# Substitutions in a helical minibinder against a Legionellales ribosomal subunit interface protein

A phenylalanine on a β-strand, just beyond an acidic turn, marks the binding site on the ribosomal subunit interface protein from Legionellales. The starting design is a 71-residue minibinder that lays two helices across this ring and its aromatic neighbours.

Target sequence: MQQEPIIEFRHLDRTDALSHFINLNLQRLEHFSTHIVSCHVVVELEQNSQHKGKLFRVNITLTVPGKSLVAHQHDEDLYALIKKTFDVLELRLKEYSEQINRPPTRKIVFHGKVVRLIEDFGFIEDQSGEEFYFNNKAVLHDQFDDLNVGDTVEFHEFLGDKGPQAQHIRRSDYYLNEASQQSR

Starting binder sequence: DDDDDERRRRLRKIREVLRALFDAMRRMYERFRESYEANGGDRNILRNFLRQMRSILEDMREYLERERRRQ

Here is the predicted structure of the unmutated complex.
Amino acid sequence: MQQEPIIEFRHLDRTDALSHFINLNLQRLEHFSTHIVSCHVVVELEQNSQHKGKLFRVNITLTVPGKSLVAHQHDEDLYALIKKTFDVLELRLKEYSEQINRPPTRKIVFHGKVVRLIEDFGFIEDQSGEEFYFNNKAVLHDQFDDLNVGDTVEFHEFLGDKGPQAQHIRRSDYYLNEASQQSR
Amino acid sequence: DDDDDERRRRLRKIREVLRALFDAMRRMYERFRESYEANGGDRNILRNFLRQMRSILEDMREYLERERRRQ
């Protein structure tokens, strides 16, 4: 890694065990790529817990040439949360590495789940926890009104002007995975 | 009577929509700031952020225009 990682704790105390665990997971990511420029890890105890005990949030931004890879997650189990968030970043880092080893293509298809719909607007969350904003015009075949929260969708990340917005959204017949089929 | 209830429901809906859009813009700003600083102020990161903000703001304005016409 070309710069020292920044590890920040908000509303909870830094411990040697926690810092060590984070650094072990960082070392695992570095194994996949020597092109990582920097990493910013924010671990936060949410102070606005209304109905639950402690809820943690982890946000990790991994800087690579030409792009930032972001993952964020929430959980009550801090160590499981940290590992899960790094596992998601590992997946995104693998996808990034495949892209730079090939000519750029506009046909890369991403998958996500509709997590919010309100009026003519919506939000998709991919497996890394990254949210993508879209309006009704981004949905293919004028099918925005057919979307429901929880729908699995395919989309393109539009890279022409380097905005991570979801475009060319369509419902995926691909909800054959276990989570989608068993979810209620 | 019932006009007051309908007006309260409409105002609550408008507030909810604006809050959702504002929350999205705040999250995007926070991620932008972290990425921009981490990448030494890469102008492409700034340009992409500004494009996203403009897109959401245009959508918000269009929404508010529609709601004004209904009143």

All structures and binding effects described here come from computational prediction rather than measurement. Each variant is made from, and compared with, the best design so far, called the template. Substitutions always refer to the binder.

## Helix 1 beside the acidic turn

The first variant combines Lys13Glu and Arg27Phe, and the predicted outcome is a decline in binding. In the template, Lys13 forms a salt bridge with target Glu119, while Arg27 pairs with target Glu131 despite lying near the like charge of Arg116. The variant cannot be placed reliably on the target. Losing these pairings and bringing an acid toward Glu119 may outweigh any relief of repulsion, although the effects are not separable.

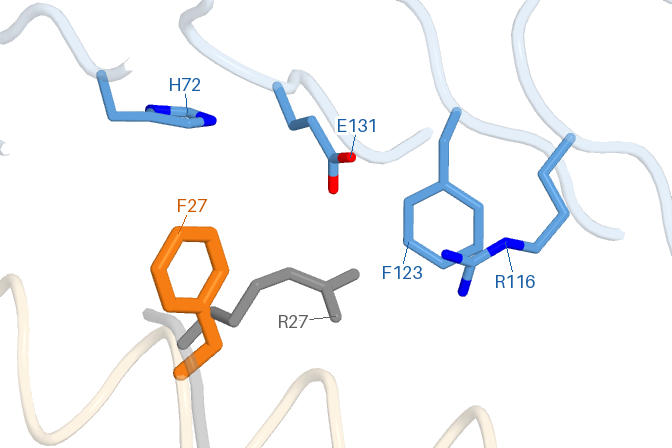
Arg27Phe is overlaid on the template pose near target His72, Arg116, Phe123 and Glu131, with the old side chain gray, the new one orange and target residues blue. The close-ups each come from a single predicted structure, whose polar contacts are dashed; the text goes by what most predictions agree on, which may be fewer bonds.

The Glu16Val and Val17Leu variant looks like a step backward in predicted binding. Template Glu16 rests against target Ile118, and Val17 fits against Ile118, Glu119 and Phe121. No dependable pose emerges to explain the decline, but the added hydrophobic bulk of this pair brings no evident benefit.

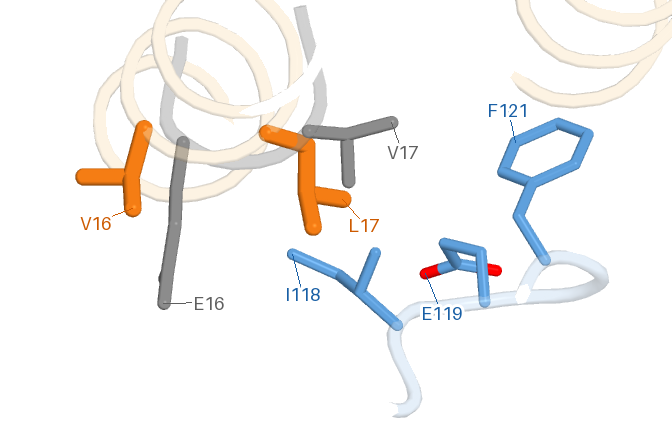
Glu16Val and Val17Leu are overlaid on the template pose beside target Ile118, Glu119 and Phe121.

## Helix 2 and the loop around target Pro164

With Asn48Gln and Asp59Val, binding is predicted to deteriorate sharply. Template Asn48 touches target Gly163, while Asp59 lies against Phe121 and hydrogen-bonds to Tyr133 and Asn135. The variant's binding geometry is uncertain. A valine side chain cannot make those hydrogen bonds, a plausible cost, though the glutamine may also contribute.

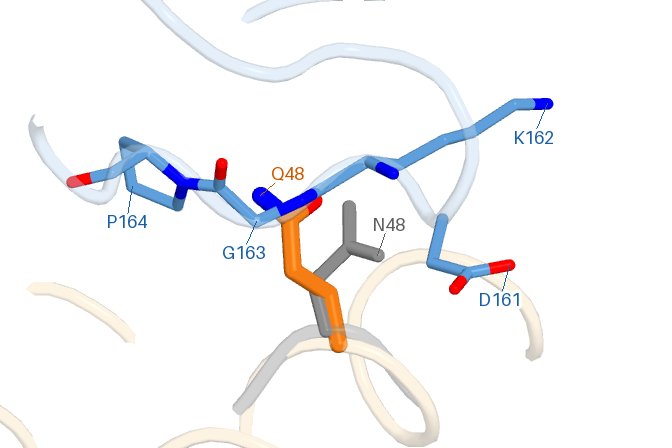
Asn48Gln is overlaid on the template pose near target Asp161, Lys162, Gly163 and Pro164.

Asn48Arg pushes predicted binding strongly upward. Where asparagine meets target Gly163, arginine forms salt bridges with Glu130 and Glu157. The pose shifts, bringing binder Leu21 and Met28 against target Phe123, and Met28 against Glu131 as well. A long, positive side chain appears well matched to this acidic patch, and the extra packing may add to the gain. This variant becomes the template.

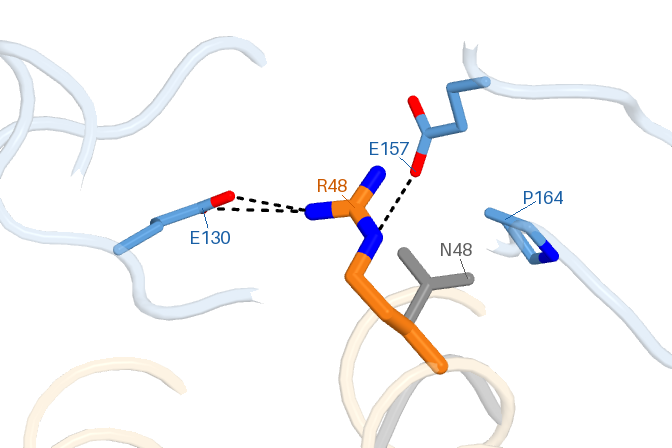
Asn48Arg is shown in the new pose with target Glu130, Glu157 and Pro164.

With Gln52Ala, modelled binding deteriorates greatly versus the template. Gln52 hydrogen-bonds to the target backbone at Glu131 and Tyr133, whereas alanine only contacts Pro164. As the pose moves, binder Met28 leaves target Glu131, and binder Arg31 loses its salt bridges to Glu125 and Glu131. The glutamine amide probably helps hold the binder in register with the target strand.

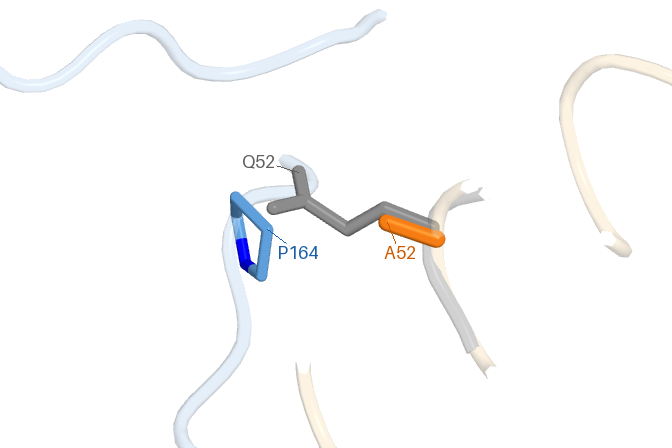
Gln52Ala is shown in the new pose beside target Pro164.

## The aromatic patch and its polar borders

The next substitution is Leu21Pro, and the computed outcome is a steep decline in binding. Leu21, within helix 1, sits against target Ile118, Phe121 and Phe123. The variant has no trustworthy pose. Proline offers less nonpolar surface and lacks the backbone NH used in helical hydrogen bonding, so it may disturb both packing and helix.

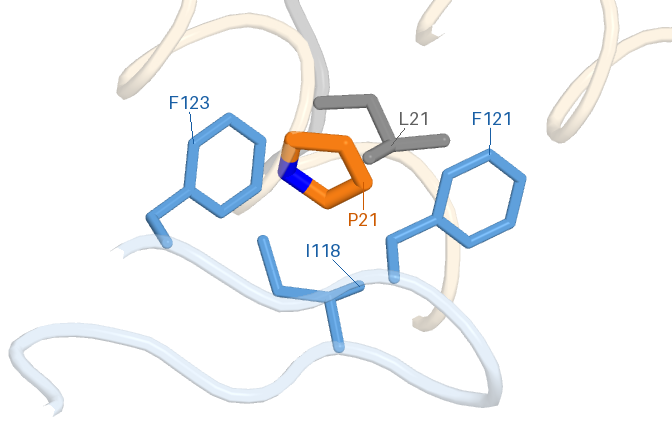
Leu21Pro is overlaid on the template pose against target Ile118, Phe121 and Phe123.

The Arg51Tyr variant looks about even with the template in predicted binding. On helix 2, Arg51 contacts target Asp161 and hydrogen-bonds to the backbone of Gly160 and Lys162. Tyrosine instead lies along Lys162, Gly163 and Pro164. In the shifted pose, binder Glu58 gains a salt bridge to target Lys162, while binder Arg31 loses its bridge to Glu131. These exchanges seem to cancel, and the template keeps Arg51.

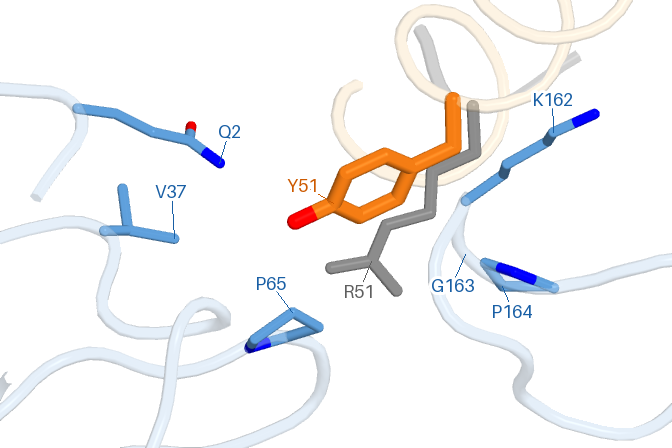
Arg51Tyr is shown in the new pose with target residues including Lys162, Gly163 and Pro164.

For the Ser35Ala and Arg48Gln variant, binding is expected to deteriorate markedly. Ser35, on helix 1, has no persistent target contact, whereas Arg48 pairs with target Glu130 and Glu157. The variant's placement is unresolved. Loss of the charge at position 48 is the likelier cause, given the earlier gain from arginine alone, but an effect of Ser35Ala is not excluded.

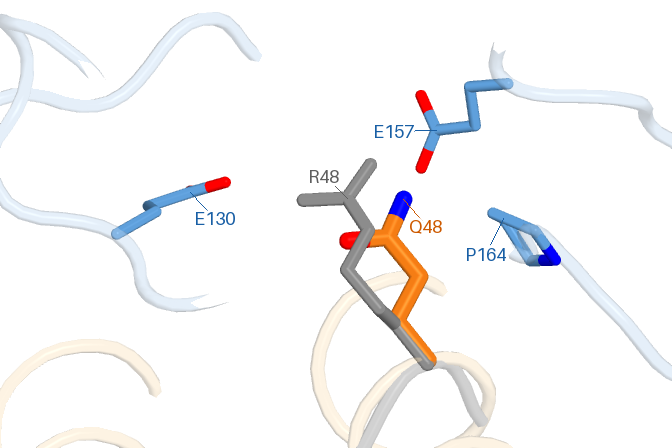
Arg48Gln is overlaid on the template pose near target Glu130, Glu157 and Pro164.

Together, Ala24Asp and Arg31Asn push predicted binding downward. On helix 1, Asp24 retains alanine's contacts with target Arg116 and Phe123 and adds a salt bridge to Arg116, but sits near the like charge of Glu131. Asn31 keeps the hydrogen bond to the target Gly129 backbone while giving up arginine's bridges to Glu125 and Glu131. The pose shifts, with binder Gln52 reaching target Gln165 and binder Leu21 leaving Ile118. A poorer charge match around Glu131 could explain the net loss.

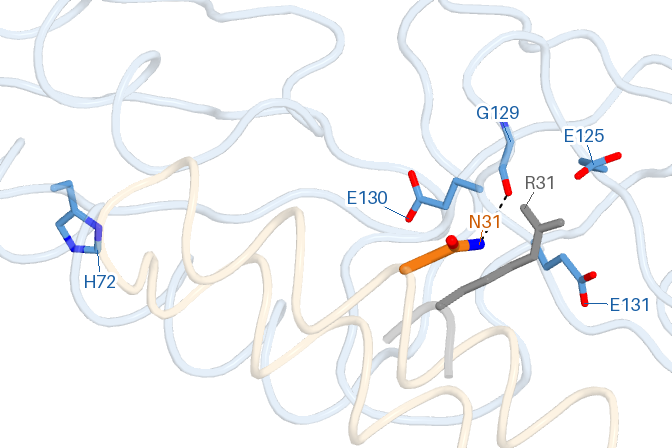
Arg31Asn is shown with target His72, Glu125, Gly129, Glu130 and Glu131.

With Ile56Val and Met60Phe, computed binding falls far below that of the template. On helix 2, Ile56 nestles against target Phe123 and Tyr133, and Met60 against Phe121. No reliable complex is obtained for the variant. Shortening one side chain while making the other bulkier and more rigid may spoil the fit to these rings.

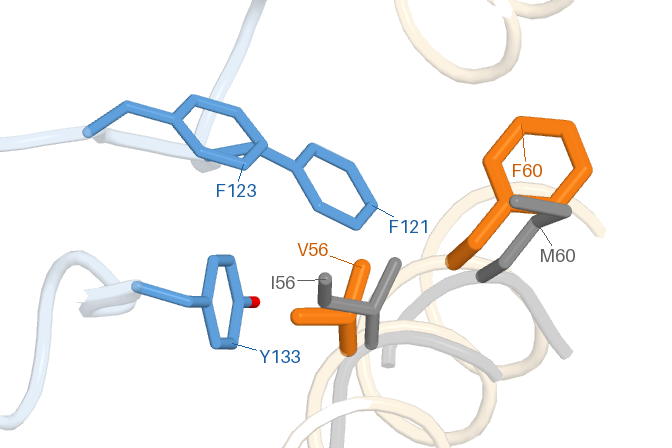
Ile56Val and Met60Phe are overlaid on the template pose against target Phe121, Phe123 and Tyr133.

Met28Gln and Tyr63Trp are introduced together, and the predicted outcome is an improvement in binding. On helix 1, Gln28 only grazes target Phe123 and Glu131, against which methionine packs. On helix 2, Trp63 keeps tyrosine's contacts with target Glu119 and Phe121. Binder Asp59 gains packing against target Asn135, although binder Leu21 leaves Phe123 and binder Glu67 approaches the like charge of Glu119. The larger indole may cover its site better, but the contacts do not settle which substitution helps. Both pass into the new template.

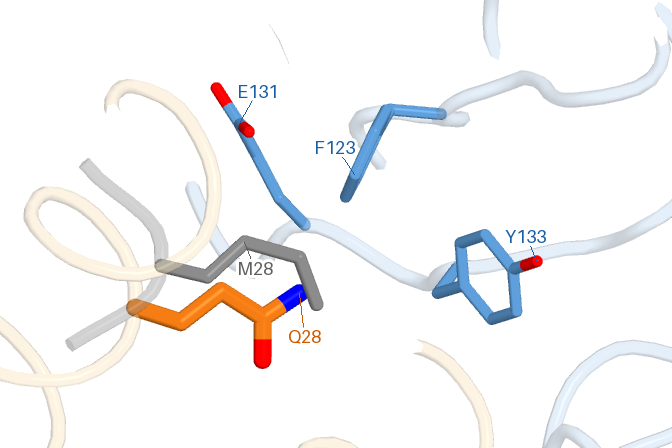
Met28Gln is shown with target Phe123, Glu131 and Tyr133.

The Asp3Ala and Arg31Glu variant looks like a large step backward in modelled binding. Position 3 has no lasting target contact in either form. Arg31 bonds to the target Gly129 backbone and pairs with Glu131, whereas Glu31 finds no steady partner. Binder Arg51 also loses hydrogen bonds to the target backbone at Phe158, Lys162 and Gly163. As with the Asn31 variant, this suggests a preference for positive charge here, although neither isolates the position.

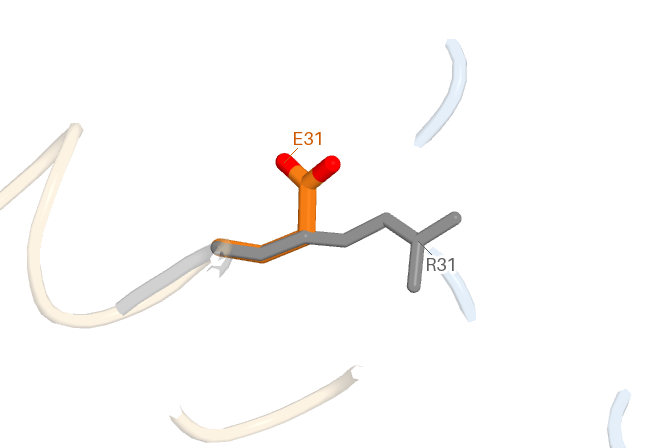
Arg31Glu is shown in the new pose, with no target residue close enough to be drawn.

## The interhelical loop and the adjoining helix faces

For the Glu37Asp and Asp42Gln variant, binding is predicted to improve. Glu37, late in helix 1, has no stable partner, while Asp37 brushes target His40. In the binder's loop, position 42 trades a hydrogen bond to target Ser68 for one to Thr63. Binder Arg27 and Arg48 gain packing against target Glu131 and Pro164, respectively, and binder Arg51 exchanges contacts with Phe158 and Gly160 for a salt bridge to Asp161. The gain may reflect these distributed adjustments and cannot be assigned to either substitution. This variant becomes the template.

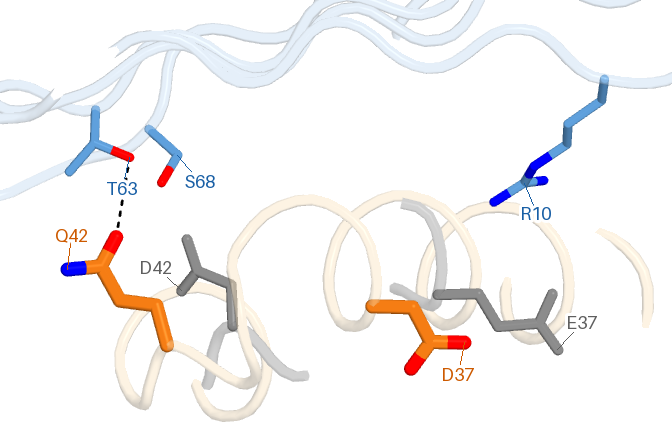
Glu37Asp and Asp42Gln are shown with target Arg10, Thr63 and Ser68.

Leu21Ile with Asp37Asn pushes computed binding sharply downward. Leu21 reaches target Ile118 and Phe121, but isoleucine keeps only Phe121, and Asn37 loses the faint contact with target His40. Binder Ser55 and Asp59 gain packing against target Tyr133 and Asn135, respectively. However, binder Arg51 loses its bridge to Asp161, and binder Gln52 its contact with Tyr133 and hydrogen bond to Pro164. The β-branched isoleucine may fit less well, though the lost charge at position 37 could also matter.

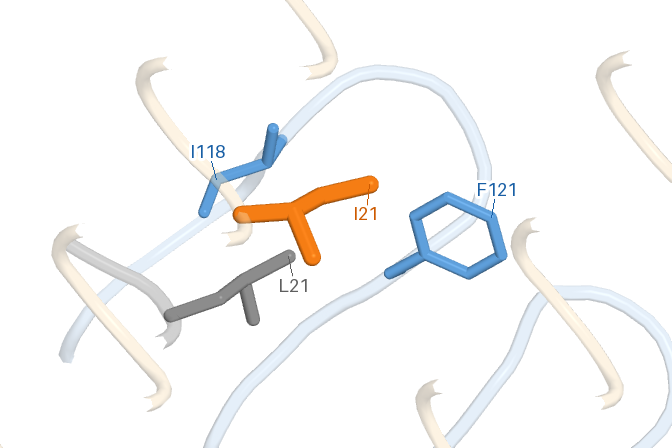
Leu21Ile is shown beside target Ile118 and Phe121.

With Gln52His, predicted binding deteriorates versus the template. Here Gln52 hydrogen-bonds to the target backbone at Glu131 and Pro164 and rests against Tyr133. Histidine instead bonds to the Lys162 backbone and lies along the loop from Lys162 to Gln165. Binder Arg48 loses its bridge to target Glu130, and new contacts from binder Arg31 to Glu125 and Trp63 to Asp120 apparently fail to compensate. As with alanine, losing the link to the target strand seems costly.

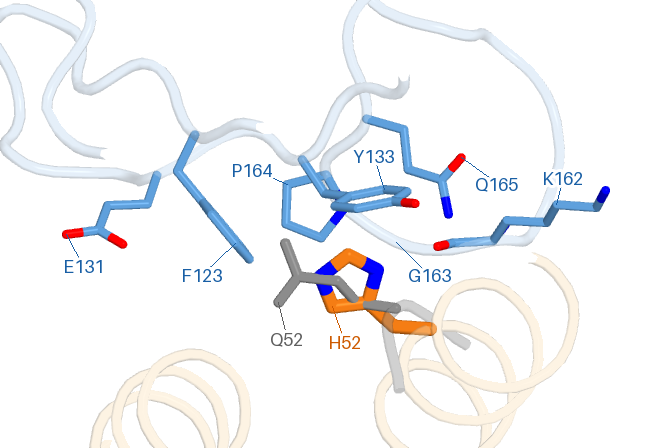
Gln52His is shown with target Phe123, Glu131, Tyr133 and the loop from Lys162 to Gln165.

## The interface as a whole

The best design overall carries Met28Gln, Glu37Asp, Asp42Gln, Asn48Arg and Tyr63Trp. It is predicted to bind far better than the starting design, and its interface is modelled with confidence.

Final binder sequence: DDDDDERRRRLRKIREVLRALFDAMRRQYERFRESYDANGGQRNILRRFLRQMRSILEDMREWLERERRRQ

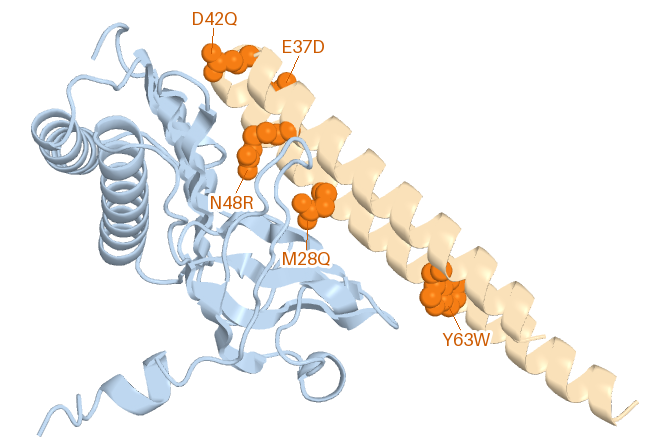
The final complex is shown with the target pale blue, the binder pale orange and the side chains that differ from the start as orange spheres.

The predictions favor a closely fitted nonpolar centre bordered by specific polar contacts. The clearest preferences, each isolated by single substitutions, are arginine at binder position 48, facing target Glu130 and Glu157, and glutamine at 52, bonding to the target backbone. Binder Leu21, Ile56 and Trp63 cover the patch formed by target Ile118, Phe121, Phe123 and Tyr133. Paired substitutions give more tentative support to arginine at 31 near target Glu131, aspartate at 59 near Tyr133 and Asn135, and glutamine at 42 near Thr63. Position 51 accepts arginine or tyrosine.

The predictions disfavor proline at binder position 21 and alanine or histidine at 52. With less certainty, they also argue against removing positive charges that face the target's glutamates, and against reshaping the aliphatic side chains at 17, 21, 56 and 60, even by seemingly conservative substitutions.